# Designing a minibinder for a gamma-glutamylcyclotransferase

This site on a gamma-glutamylcyclotransferase from an Opitutae bacterium mixes aromatic rings, charged side chains and exposed backbone. A binder must cover the rings without leaving polar groups buried and unpaired. All structures and binding outcomes here are computer predictions, not measurements.

Target: MEFRGIFSFCHQRVFQCKLFAVSIPYFAYGSNMHLEQMARRCPGARLLHLVAKRGWRFIINERGYVTAVDDPSARTLGCLWELSEEHWEALDRYEGVSAGFYYRVNCQVIRLDSGDSLDAIAYRASSEIPGTPTIEYADTVFDGARQIGLPEEYLLAIEAWRNGPLPS

Starting binder: MTENEKLAILYRRQATGLLDHWEREGTGKEIQPLLREVLDLLDTTPDDDDAVIAIVGAKIQKAVRAMNFN

Predicted starting complex, target first:
């Protein structure tokens, strides 16, 4: 909300501060890559960039859902979303943060188109024990990855884990 | 504290959070009663009962599979 009376002299600075104070984007690497799902969960969220997180290995955990584990030889691909505070609150609910299923993690990601590094926030699960997804969930992740245009070699990797047990 | 007592605390937190999610969504007609049963079991039986902890864990796992996490 712009202050018209008190801050008329600082109107330009308020505009610059709002532009400069861009919120940290959300790194989605699982089912929230799916455009229709994300439009339902976070109406008005904006897709920014395709990105990679070096040092994270994509797994399905024992609960049947995506997380990442530390692995210096791996990378996990996905996208950045621009979110409002209301969107962040909604995602925390969808990810079961208060129930301890997922937690927010600060991380740095690299844009696929430029190589530029960006700060992001992602979700990681409280359980890293490997497991198997439902077919429906696996399809949502794969379809989302394809919709946003992740590289073909990465799509093949995702397809491989959905067709068989993931490595322990 | 025993491992079952630790699990009971964890399971109560999970069931409470999942139930709150589904009540806010106004959906999950089959999941909400399951989660209420979990909380009833935890309220009415000893926390260190292996059979009850296993039953509660299985019911929570079923409710979790109905989520679309991450």
């Amino acid at each position: 909300m712009e202050f018209r009376g008190i801050f008329s002299f600082c109107h330009q600075r308020v505009f610059q501060c709002k532009l400069f104070a861009v919120s940290i984007p959300y790194f989605a690497y699982g089912s929230n890559m799916h455009l229709e799902q994300m439009a339902r969960r976070c109406p008005g969220a904006r897709l920014l960039h395709l990105v990679a997180k070096r040092g994270w290995r994509f797994i399905i955990n024992e609960r049947g859902y995506v997380t990442a584990v530390d692995d210096p030889s791996a990378r996990t691909l996905g996208c950045l979303w621009e979110l409002s505070e209301e969107h962040w609150e909604a995602l925390d609910r969808y990810e079961g943060v208060s129930a301890g299923f997922y937690y927010r993690v600060n991380c740095q990601v690299i844009r696929l188109d430029s190589g530029d590094s960006l700060d992001a926030i992602a979700y990681r699960a409280s359980s890293e024990i490997p497991g198997t997804p439902t077919i429906e969930y696996a399809d949502t992740v794969f379809d989302g990855a394809r919709q946003i245009g992740l590289p073909e070699e990465y799509l093949l990797a995702i397809e491989a884990w959905r067709n068989g047990p993931l490595p322990s | 504290m025993t491992e079952n007592e630790k699990l009971a605390i964890l399971y109560r937190r999970q069931a409470t959070g999942l139930l709150d999610h589904w009540e806010r969504e106004g959906t999950g007609k089959e999941i909400q009663p399951l989660l209420r049963e979990v909380l009833d079991l935890l309220d009415t039986t000893p926390d260190d009962d292996d059979a009850v902890i296993a039953i509660v864990g299985a019911k929570i796992q079923k409710a979790v599979r109905a989520m679309n996490f991450n």

The 70-residue binder meets the site through helix 1, the end of helix 3 and its C-terminal tail. Each variant is made from the baseline, the best design so far, and compared with it.

## 1. L18F+F69Y

Binder Leu18, in helix 1, rests on target Phe101. The tail's Phe69 nestles among target Tyr65, Tyr94, Glu95, Phe101 and Tyr102. Predicted annotation: strongly affinity-reducing. No reliable placement emerges; the larger ring or the added hydroxyl may fit poorly.

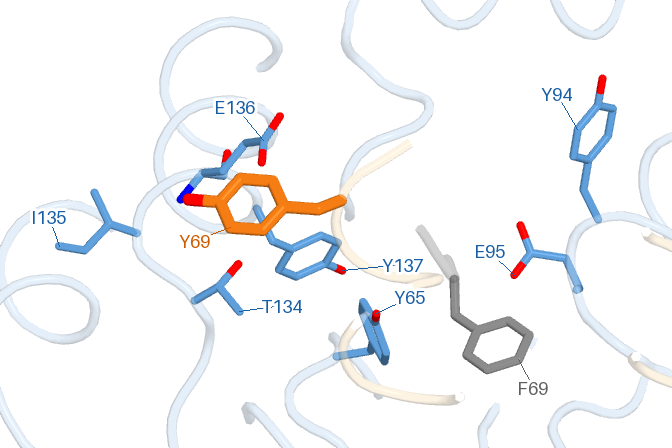
F69Y overlaid on the baseline pose near Tyr65, Tyr94 and Glu95, with the old side chain gray, the new orange and target residues blue. Only one of the repeated predictions is pictured each time, with dashes for its possible hydrogen bonds; the text follows the consensus of the predictions, so the two can differ.

## 2. R24H+N70K

Binder Arg24, in helix 1, lies against the like-charged target Arg93. Terminal Asn70 hydrogen-bonds with target Tyr29, Ser31, Val66 and Glu95. This variant's predicted affinity sinks far below the baseline. Its position is unresolved. Lysine may not reproduce the asparagine's network, although either mutation could be responsible.

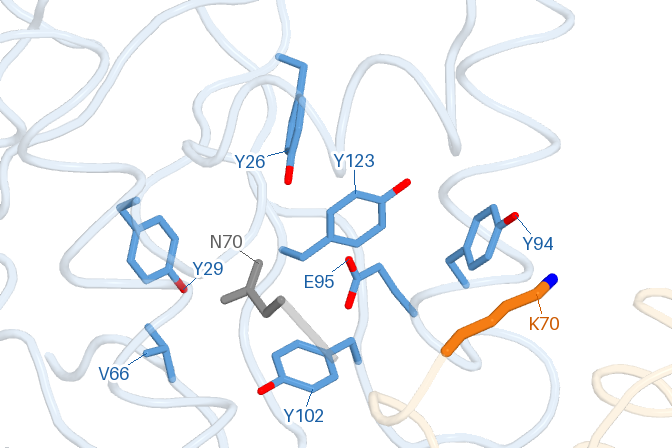
N70K overlaid on the baseline pose near target Tyr29, Val66 and Glu95.

## 3. L18A+E25D

In helix 1, Leu18 touches target Phe101 and Glu25 touches target Tyr94. Where both are shortened, predicted affinity falls steeply. No dependable pose remains, perhaps because the shorter side chains leave these rings uncovered.

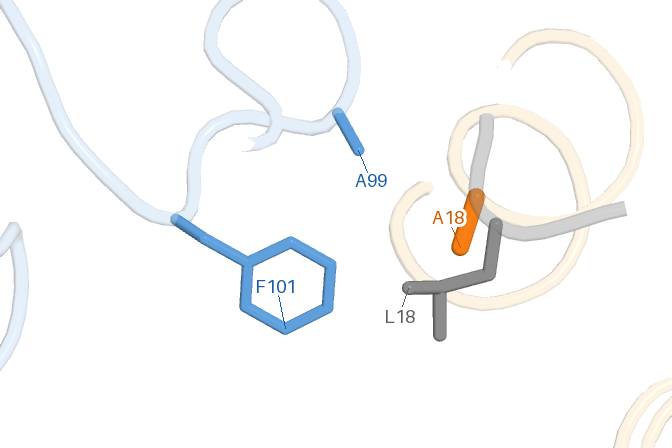
L18A beside target Ala99 and Phe101.

## 4. N68E+N70Q

Tail residue Asn68 hydrogen-bonds through its backbone to target Arg41, while Asn70 holds its polar network. Given these mutations, the binder is predicted to bind worse. The pose is uncertain. Glutamine keeps the amide but extends it, possibly past its partners; the new charge at 68 may also matter.

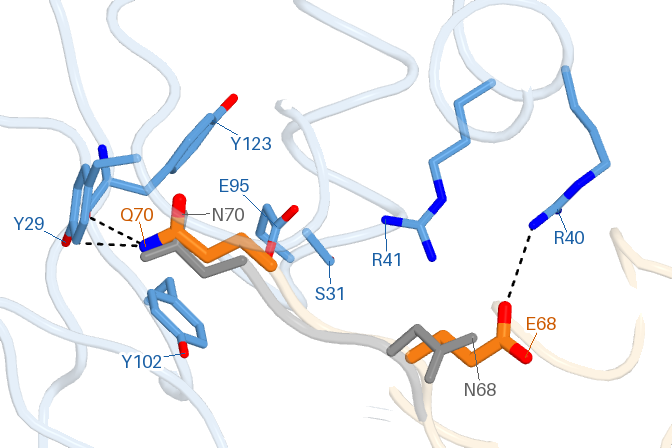
N70Q and N68E near target Tyr29, Ser31, Arg41 and Glu95.

## 5. R13Q+N68W

Binder Arg13, in helix 1, hydrogen-bonds to the target Ser98 backbone and leans on Ala99. Asn68 engages target Arg41. Introduced together, these mutations are a large predicted setback. The binder has no clear seat: glutamine may fall short of Ser98, or tryptophan may crowd the tail.

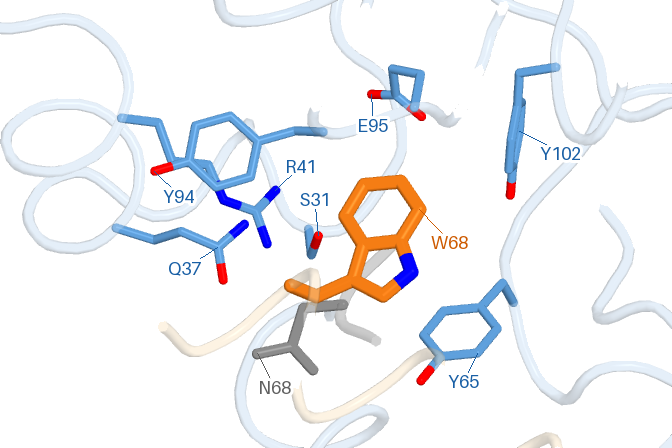
N68W near target Gln37, Arg41 and Tyr65.

## 6. Q14L+R24F

On helix 1, Gln14 contacts target Phe101 and Arg24 contacts target Arg93. Predicted annotation: strongly affinity-reducing. No trustworthy pose appears. Hydrophobic replacements seem plausible at both spots, and the contacts do not explain the loss.

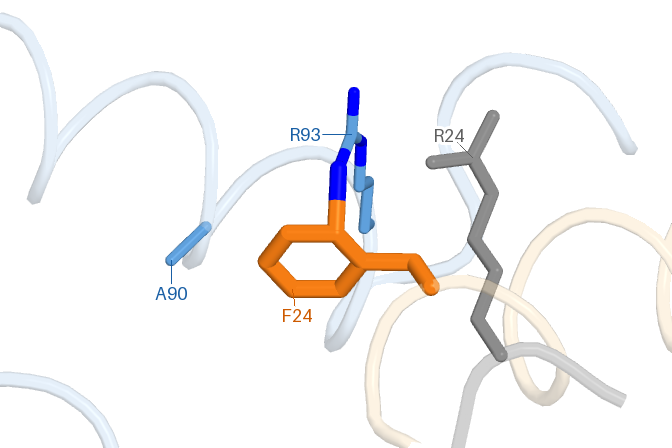
R24F near target Ala90 and Arg93.

## 7. D20E+R24H

Binder Asp20, in helix 1, has no lasting target contact, while Arg24 adjoins target Arg93. This variant's computed affinity rises above the baseline, and both mutations are carried forward.

Glu20 also stays clear of the target, and His24 only grazes Arg93. Mostly neutral histidine may relieve charge repulsion, though Glu20 could contribute. Since R24H also appears in variant 2, suspicion there shifts toward N70K. Variant 6 shows that removing this charge is no guarantee.

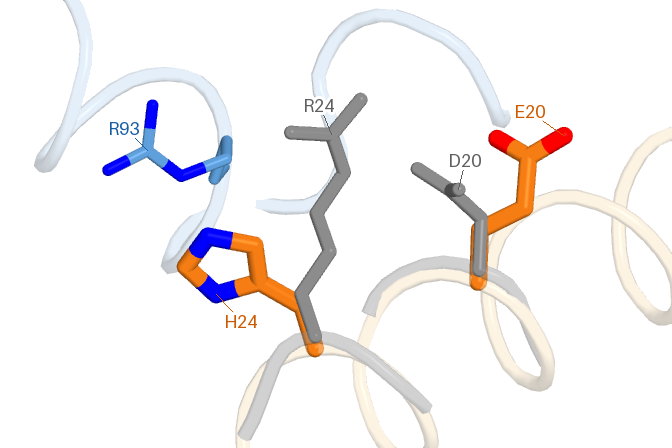
R24H and D20E with target Arg93.

## 8. R13M+M67L

Arg13 bonds to the target Ser98 backbone, and the tail's Met67 makes a backbone hydrogen bond to target Tyr65. Where both are replaced, modelled affinity drops sharply. The placement is unreliable. Methionine cannot donate arginine's hydrogen bond, and branched leucine might disturb the tail.

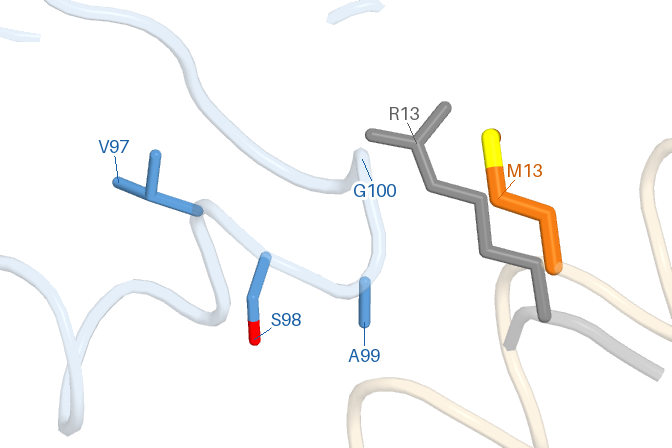
R13M near target Ser98 and Ala99.

## 9. V64F+F69V

Binder Val64, in helix 3, touches target Arg63 and Phe101 and bonds through its backbone to Tyr65. Phe69 occupies its aromatic pocket. Given this swap, the binder is expected to bind much worse. No firm pose results, suggesting that bulk cannot simply move between these positions.

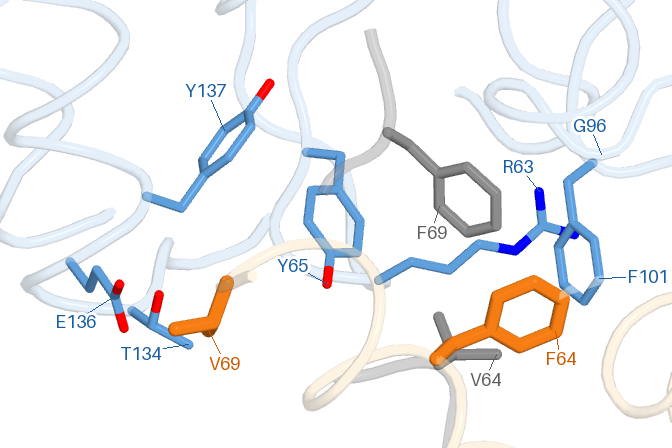
F69V and V64F overlaid on the baseline pose near target Arg63, Tyr65 and Phe101.

## 10. R13V+L18S

Arg13 and Leu18 meet the target loop at Ser98, Ala99 and Phe101. Introduced into the baseline, this pair is a major predicted setback. The docking is ill-defined. Valine lacks arginine's reach and donors, while serine offers Phe101 little nonpolar surface.

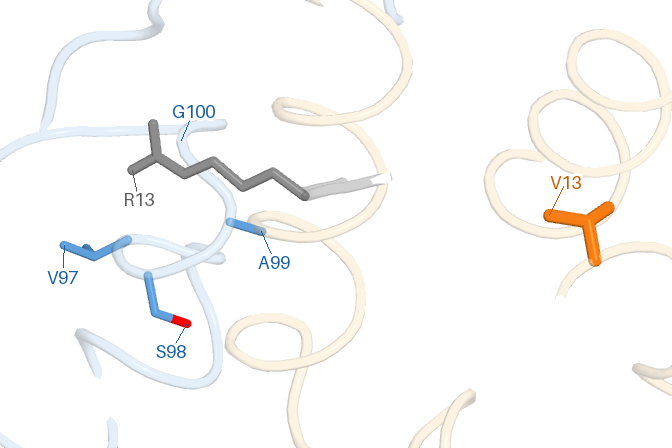
R13V overlaid on the baseline pose near target Ser98 and Ala99.

## 11. L18Y+A66E

Leu18 covers target Phe101, and Ala66 in helix 3 brushes target Tyr65. Predicted annotation: strongly affinity-reducing. The binder finds no settled position. Tyrosine may fit Phe101 less well than leucine, or glutamate may put charge beside the tail's backbone bonds.

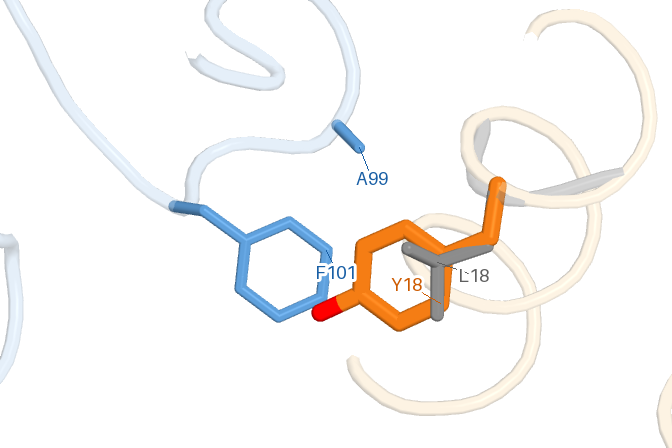
L18Y overlaid on the baseline pose near target Ala99 and Phe101.

## 12. R13F+F69Y

Arg13 holds the target Ser98 backbone, and Phe69 contacts target Tyr65, Glu95, Phe101 and Tyr102. This variant's modelled affinity sinks far below the baseline. No convincing pose forms. F69Y has now fared badly with different partners, hinting at an unwelcome hydroxyl, but Arg13's hydrogen bond is also forfeited.

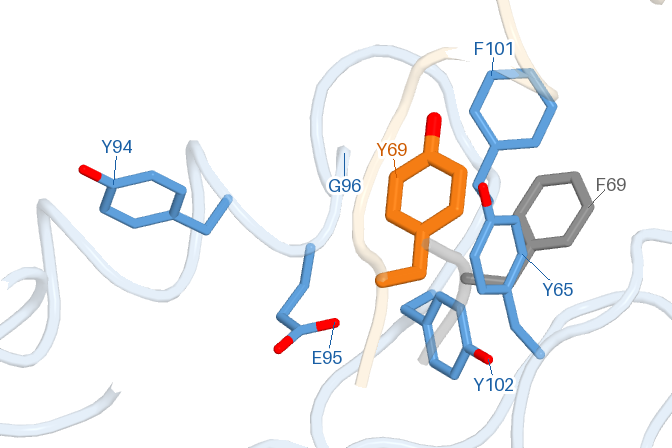
F69Y among target Tyr65, Tyr94, Phe101 and Tyr102.

## 13. H21F+R65K

Binder His21, in helix 1, rests against target Tyr94. Arg65, in helix 3, bonds to the target Thr132 backbone and, through its own backbone, to target Tyr65. Where both are mutated, predicted affinity climbs greatly, giving a new baseline.

Phe21 contacts both Tyr94 and Arg93. Lys65 keeps the Tyr65 bond but loses Thr132. A more hydrophobic ring plausibly suits the tyrosine and arginine's long side chain, although neither mutation is tested alone.

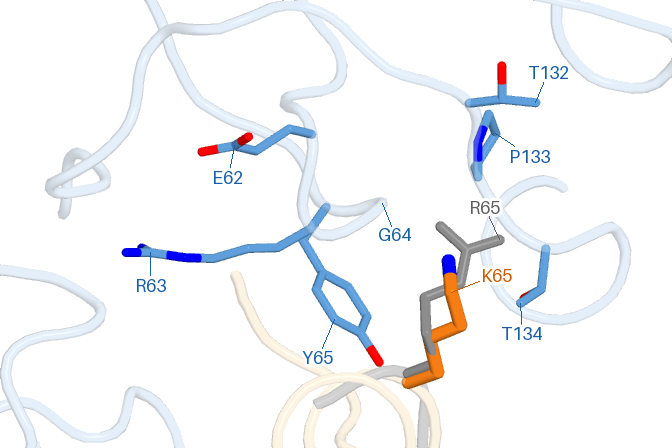
R65K near target Arg63, Tyr65 and Thr132.

## 14. L18W+F69L

Leu18 and Phe69 both touch target Phe101, with Phe69 also meeting the surrounding tyrosines. Given these mutations, the binder is predicted to bind much worse. Its placement is doubtful. Both positions stay hydrophobic, so shape may matter: tryptophan is far bulkier than leucine, and leucine lacks phenylalanine's flat face.

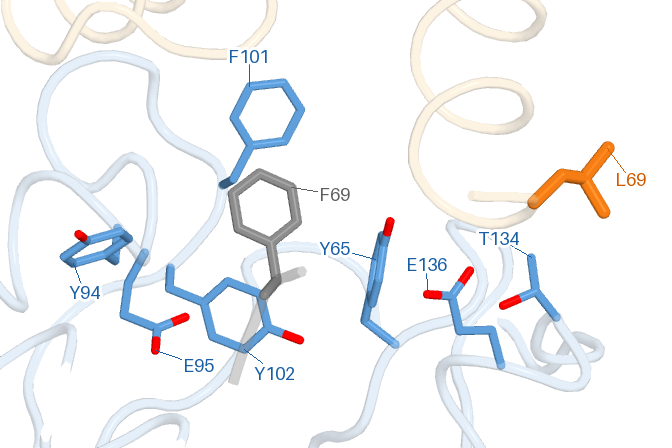
F69L overlaid on the baseline pose near target Tyr65, Tyr94 and Phe101.

## 15. R13Y+F69K

Arg13 engages target Ser98 and Ala99, while Phe69 fills the aromatic pocket. Introduced here, these mutations are a severe predicted setback. No credible pose survives. Lysine may pay to bury its charge despite nearby Glu95, and tyrosine may miss the Ser98 backbone.

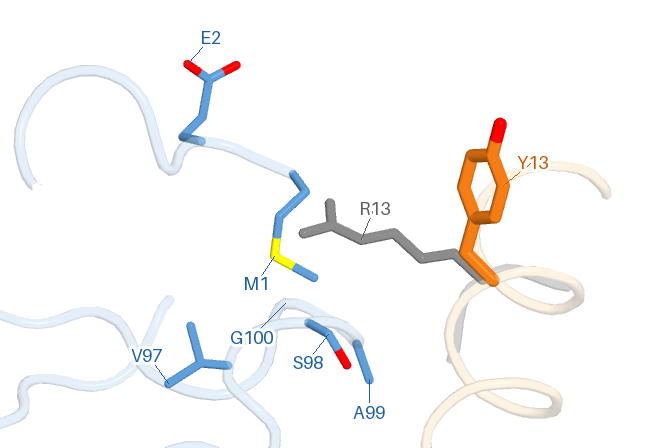
R13Y overlaid on the baseline pose near target Ser98 and Ala99.

## 16. W22F+E30D

Neither binder Trp22, in helix 1, nor Glu30, in a loop, contacts the target consistently. Predicted annotation: affinity-enhancing. Both mutations are kept.

The new residues also stay off the target, but binder Lys65 gains a hydrogen bond to the target Arg63 backbone. A subtle adjustment of the binder's fold could be responsible; direct contacts at the mutated positions offer no explanation.

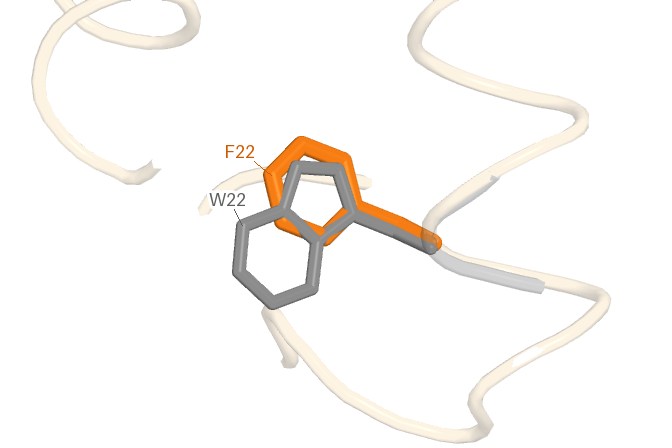
W22F, with no target residue close enough to draw.

## The resulting design

Variant 16 is the best overall, carrying D20E+H21F+W22F+R24H+E30D+R65K. It has a confidently modelled interface and is predicted to bind far better than the start.

Final binder: MTENEKLAILYRRQATGLLEFFEHEGTGKDIQPLLREVLDLLDTTPDDDDAVIAIVGAKIQKAVKAMNFN

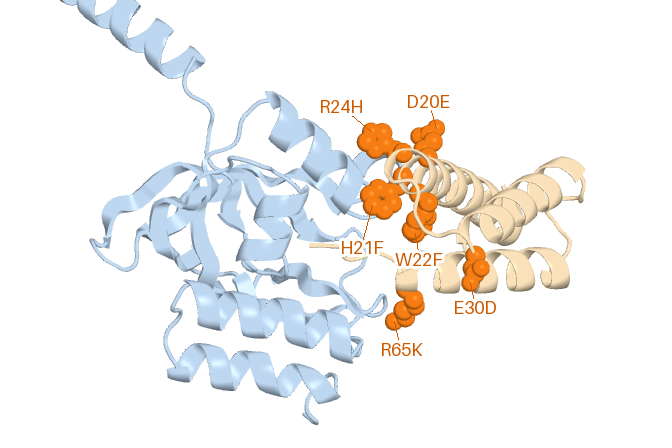
The whole final complex, target pale blue and binder pale orange, with side chains that differ from the start as orange spheres.

## What this target wants

The predictions favor an intact C-terminal anchor. Binder residues 64, 65 and 67 make backbone hydrogen bonds to target Tyr65, residue 68 to Arg41 and residue 69 to Tyr137. Position 69 suits phenylalanine among the target's rings, position 70 a short amide for its polar network, and position 64 a compact hydrophobe. Lysine at 65 reaches the target Arg63 backbone.

Along helix 1, they favor arginine at 13 for the target Ser98 backbone, and Gln14 and Leu18 against target Phe101. Facing target Arg93 and Tyr94, the preferred set is Phe21, a mostly neutral His24, and Glu25, which now hydrogen-bonds to Tyr94.

Because mutations come in pairs, these individual preferences are inferences. The predictions argue against positive charge beside target Arg93, resizing Leu18, lengthening Asn70, and replacing Arg13 or Phe69, even with close chemical relatives.